Biochemist: The target is DNA topoisomerase III from Bacillota, possibly just one domain of it.

Its sequence is: MFQTERVVIGKCPRCGESVYEGKKNYYCGNRACQFVMWKNDRFFEERGKAFTPKIAAALLKDGKAKVKGLRSMKTGKTYDGTVLLADTGGKYVNYRVEQRGKN

The starting antibody Fv is: VH: DVQLVESGGGLVQPGGSRKLSCAASGFTSNIPAIHWVRQAPEMGLEWVAYIYGRGRFSYYGDTVKGRFTISRDNPKNTLFLQMTSLRSEDTAMYYCARDGIKDGLLTQAMAYWGQGTSVTVSS VL: NIMLTQSPSSLAVSAGERVTMSCKSTQSLLYEFDGKNYLAWYQQKPGQSPKLLIYWASTRASGVPDRFTGSGSGTDFTLTINSVQPEDLAVYYCHQGVNGNTFGGGTKLEIK

All the structures are predicted, and each mutation's effect on binding is assessed from those models rather than measured.

Numbering each chain sequentially, with H: and L: for the antibody's heavy and light chains and no prefix for the target, what does H:Y52H in CDR-H2 do?

Structural biologist: The modelled interface is essentially unchanged. The tyrosine hydrogen-bonds to R14 and rests against R14 and G89. Histidine, also a polar ring, keeps the R14 interactions but loses G89, while H:K65 comes near the like-charged R96. The running best stays.

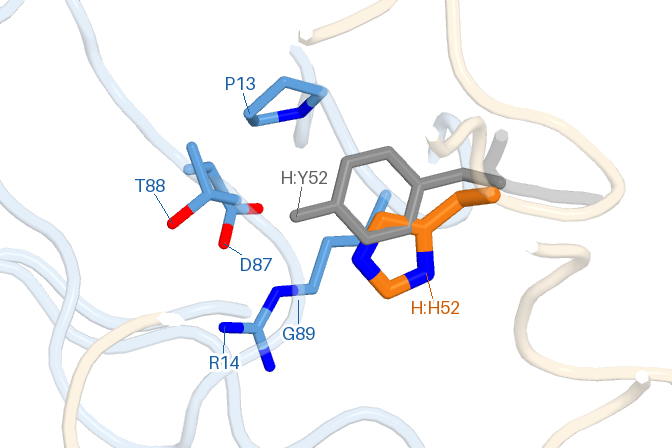
H:Y52H near R14 and G89, with the old side chain gray, the new one orange and target residues blue. These views use one predicted model apiece and draw its polar contacts as dashes; the text counts only contacts that most of the models share.

Biochemist: What about L:F33G, in CDR-L1?

Structural biologist: The predicted effect is negative. The phenylalanine lies against W38, and with glycine the complex can't be placed reliably. Removing the side chain probably costs that nonpolar contact and may loosen the loop.

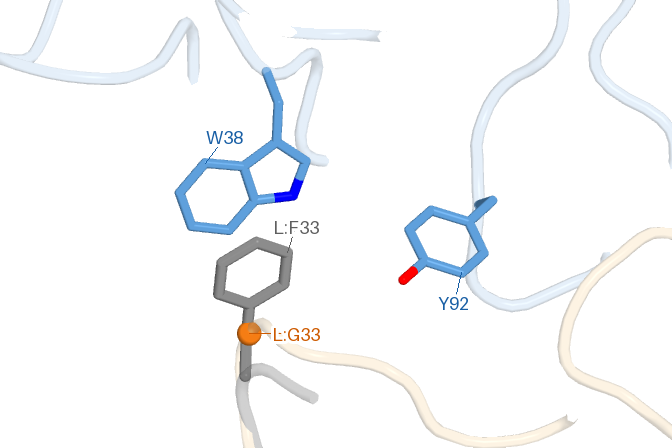
L:F33G with target residues W38 and Y92.

Biochemist: And L:F33P at the same position?

Structural biologist: The predicted effect is neutral. Proline still sits against W38, which suggests that a compact nonpolar ring can stand in for an aromatic one. We keep the phenylalanine.

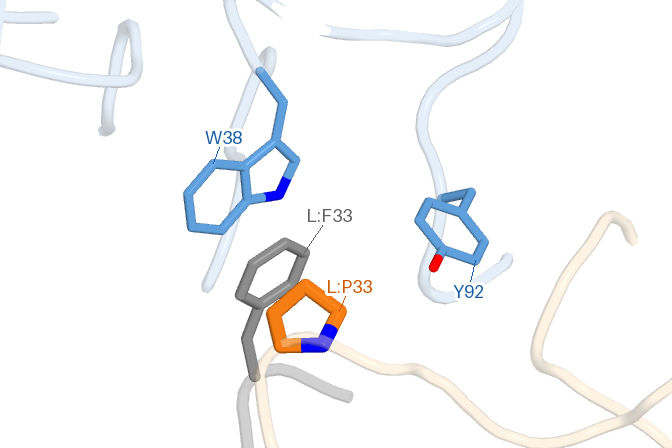
L:F33P with target residues W38 and Y92.

Biochemist: How does H:Y59K, in CDR-H2, fare?

Structural biologist: The modelled interface neither improves nor deteriorates appreciably. The tyrosine lies against D87 and T88, whereas the lysine only grazes E98. The antibody binds in a different pose, so this says little about lysine in the original site, and it isn't kept.

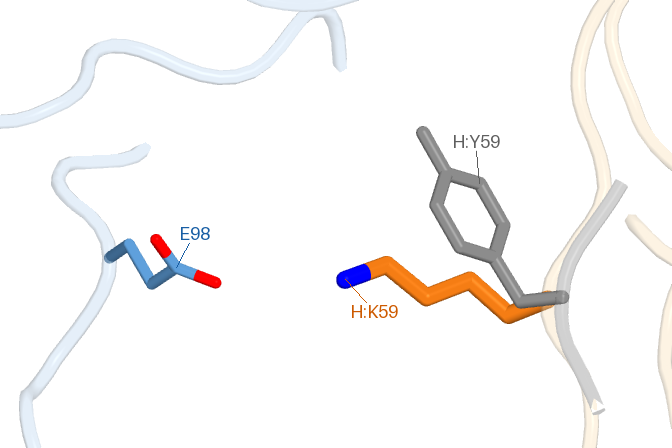
H:Y59K near E98, with the old binder laid onto the new pose.

Biochemist: This step combines H:Y50R, H:R56P, L:F33I and L:Y38F. What happens?

Structural biologist: The modelled interface deteriorates sharply, and no dependable pose emerges. Beforehand, H:Y50 touches G89, H:R56 hydrogen-bonds to the backbone of L60 and K61, L:F33 meets W38, and L:Y38 meets K91. Proline can't make arginine's hydrogen bonds, and the arginine at H:50 brings charge to a packing position, but no single mutation can be blamed.

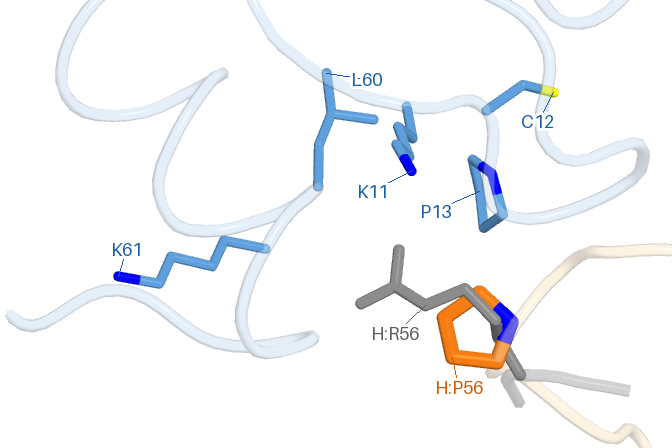
H:R56P with target residues K11, C12, P13, L60 and K61.

Biochemist: What does L:V98Y do in CDR-L3?

Structural biologist: The predicted effect is positive, making this the running best. Both residues pair their backbone with that of K91 and Y92 and pack against Y92, but tyrosine's broad ring may suit that aromatic neighbor better. Elsewhere, H:Y59 gains contact with G89 and L:N99 hydrogen-bonds to T88, while H:R56 loses its bond to L60.

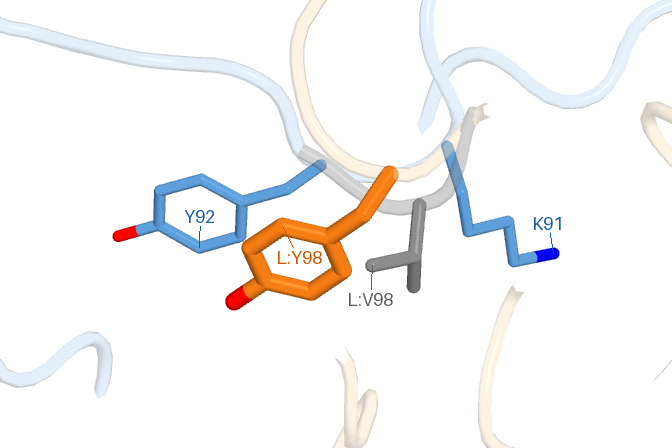
L:V98Y with target residues K91 and Y92.

Biochemist: What about H:I31W, H:Y50W, H:F57E and L:F33L together?

Structural biologist: The predicted effect is strongly negative, leaving the binding pose uncertain. In the running best, H:I31 has no consistent contact, H:Y50 touches G89, H:F57 rests on P13 and L:F33 on W38. The tryptophans may crowd the site, and glutamate seems a poor partner for proline's nonpolar ring, but these effects can't be separated.

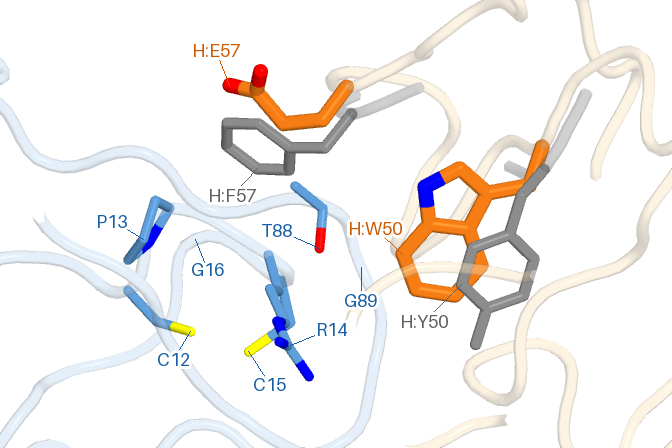
H:Y50W and H:F57E near P13, R14 and G89, with the variant laid onto the earlier design's pose.

Biochemist: And H:L105I, in CDR-H3?

Structural biologist: The modelled interface deteriorates. Isoleucine packs against Q34, which leucine only brushes, but the neighboring H:L106 loses its backbone hydrogen bond to Q34. Branching nearer the backbone may shift the loop, though these contacts don't establish the cause.

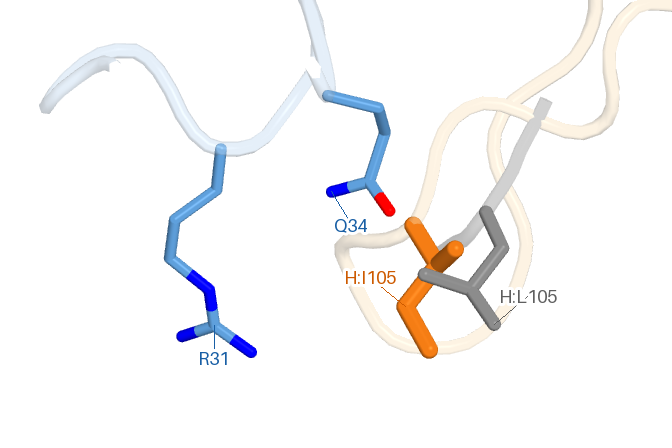
H:L105I with target residues R31 and Q34.

Biochemist: What comes of H:N30V, in CDR-H1?

Structural biologist: A large deterioration of the modelled interface. The asparagine has no regular target contact, and valine scarcely reaches A32. Farther away, H:L106 gains a backbone bond with A32, H:Y59 trades its D87 hydrogen bond for one to that residue's backbone and leaves G89, and L:G100 loses its bond to T88. I infer that the harm is indirect, through a disturbed grip on the D87 to G89 loop.

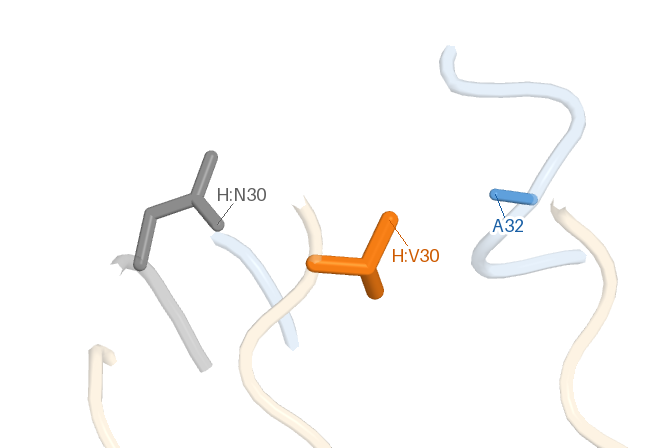
H:N30V near A32, with the old binder laid onto the new pose.

Biochemist: How about H:I101L, in CDR-H3?

Structural biologist: The modelled interface improves, and this becomes the running best. Isoleucine makes no lasting contact, while leucine packs against A32, plausibly because its shape reaches that small nonpolar side chain better. H:L106 loses its Q34 bond here too, so that bond alone is unlikely to explain the H:L105I result.

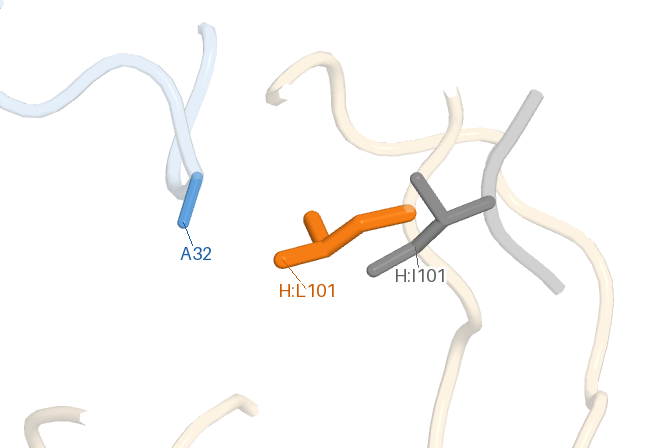
H:I101L with target residue A32.

Biochemist: What does L:Y98N do?

Structural biologist: Its predicted effect is severely negative. The tyrosine packs on Y92 and pairs with the K91 and Y92 backbone; with asparagine, no trustworthy pose is found. Asparagine has the same backbone groups, so the likely difference is the nonpolar surface that valine and tyrosine both offer Y92.

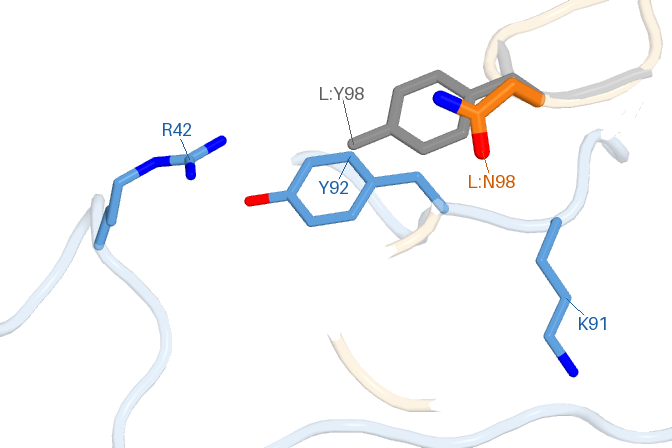
L:Y98N near R42, K91 and Y92, with the variant laid onto the earlier design's pose.

Biochemist: And H:G53P, in CDR-H2?

Structural biologist: The predicted effect is negative. Neither residue holds a target contact, but proline's rigid backbone may reshape the loop. H:I31 gains contact with C33, and H:Y50 with D87 and T88, while H:Y59 loses its D87 bond and G89 contact, and H:L101 leaves A32.

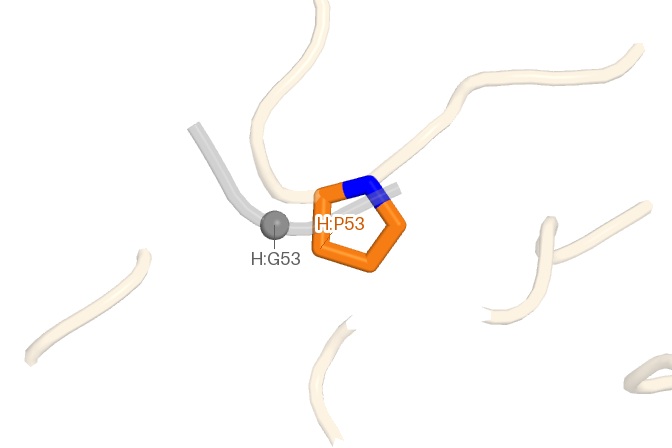
H:G53P, with no target residue close enough to be drawn.

Biochemist: What happens with H:I31T, L:F33Y, L:G97S and L:N101Y together?

Structural biologist: The modelled interface improves, and all four enter the running best. L:Y33 keeps the packing on W38 and adds a hydrogen bond to N40. L:Y101, in CDR-L3, replaces an asparagine that had no steady contact, lying against G89 and G90 and hydrogen-bonding to the G89 backbone. Glycines leave the backbone exposed, which suits a flat ring.

L:S97 retains the backbone bond with K91, and H:T31, like the isoleucine, stays clear of the target. H:L105 and H:L106 also engage R31. The tyrosines are plausible contributors, but neither is tested alone.

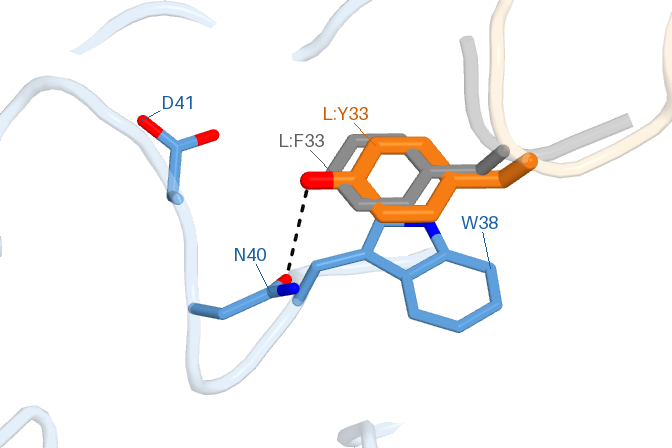
L:F33Y with target residues W38, N40 and D41.

Biochemist: How does H:L105I fare in this background?

Structural biologist: This time the predicted effect is neutral. Both side chains pack against R31 and Q34, and H:Q108 gains a bond to the G89 backbone. The swap's cost apparently depends on its surroundings. Leucine stays.

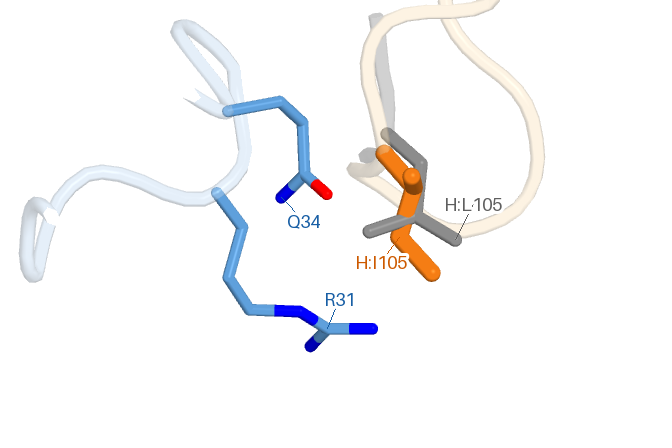
H:L105I with target residues R31 and Q34.

Biochemist: And H:G53L?

Structural biologist: The modelled interface holds about level, so the running best stands. Glycine just skims R14, and leucine makes no persistent contact. A side chain seems tolerated here, pointing to proline's backbone constraint as the earlier problem.

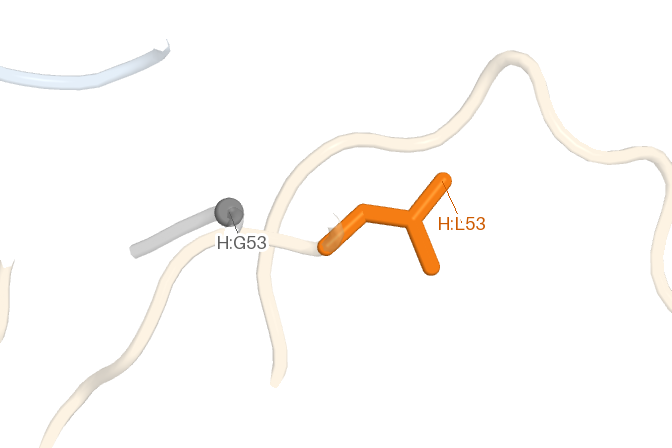
H:G53L, with no target residue close enough to be drawn.

Biochemist: Which design is best overall?

Structural biologist: The one carrying H:I31T, H:I101L, L:F33Y, L:G97S, L:V98Y and L:N101Y. Its interface is confidently predicted and greatly improved over the start.

Its sequence is: VH: DVQLVESGGGLVQPGGSRKLSCAASGFTSNTPAIHWVRQAPEMGLEWVAYIYGRGRFSYYGDTVKGRFTISRDNPKNTLFLQMTSLRSEDTAMYYCARDGLKDGLLTQAMAYWGQGTSVTVSS VL: NIMLTQSPSSLAVSAGERVTMSCKSTQSLLYEYDGKNYLAWYQQKPGQSPKLLIYWASTRASGVPDRFTGSGSGTDFTLTINSVQPEDLAVYYCHQSYNGYTFGGGTKLEIK

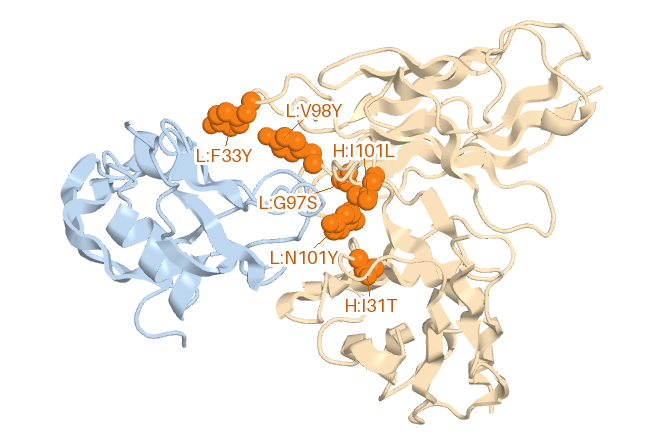
The whole final complex, with the target pale blue, the binder pale orange and side chains that differ from the start as orange spheres.

Biochemist: What does this target want from a binder?

Structural biologist: The predictions favor CDR-L3 hydrogen-bonded along the T88 to Y92 loop, with nonpolar surface, preferably tyrosine, at L:98 against Y92. The best design adds tyrosine at L:101 over G89 and G90, and L:N99 bonds to T88 and N94. W38 suits a ring at L:33, where tyrosine also reaches N40, with L:Y31 bonding alongside.

On the heavy chain, the models favor leucines at H:101, H:105 and H:106 against R31 to Q34, and retain aromatics at H:50, H:52, H:57 and H:59 around P13 to C15 and D87 to G89. They disfavor glycine at L:33, asparagine at L:98, proline at H:53 and valine at H:30, the last two despite little direct contact. Both multiple mutations that replace H:Y50 also fare badly, though the culprit is unresolved.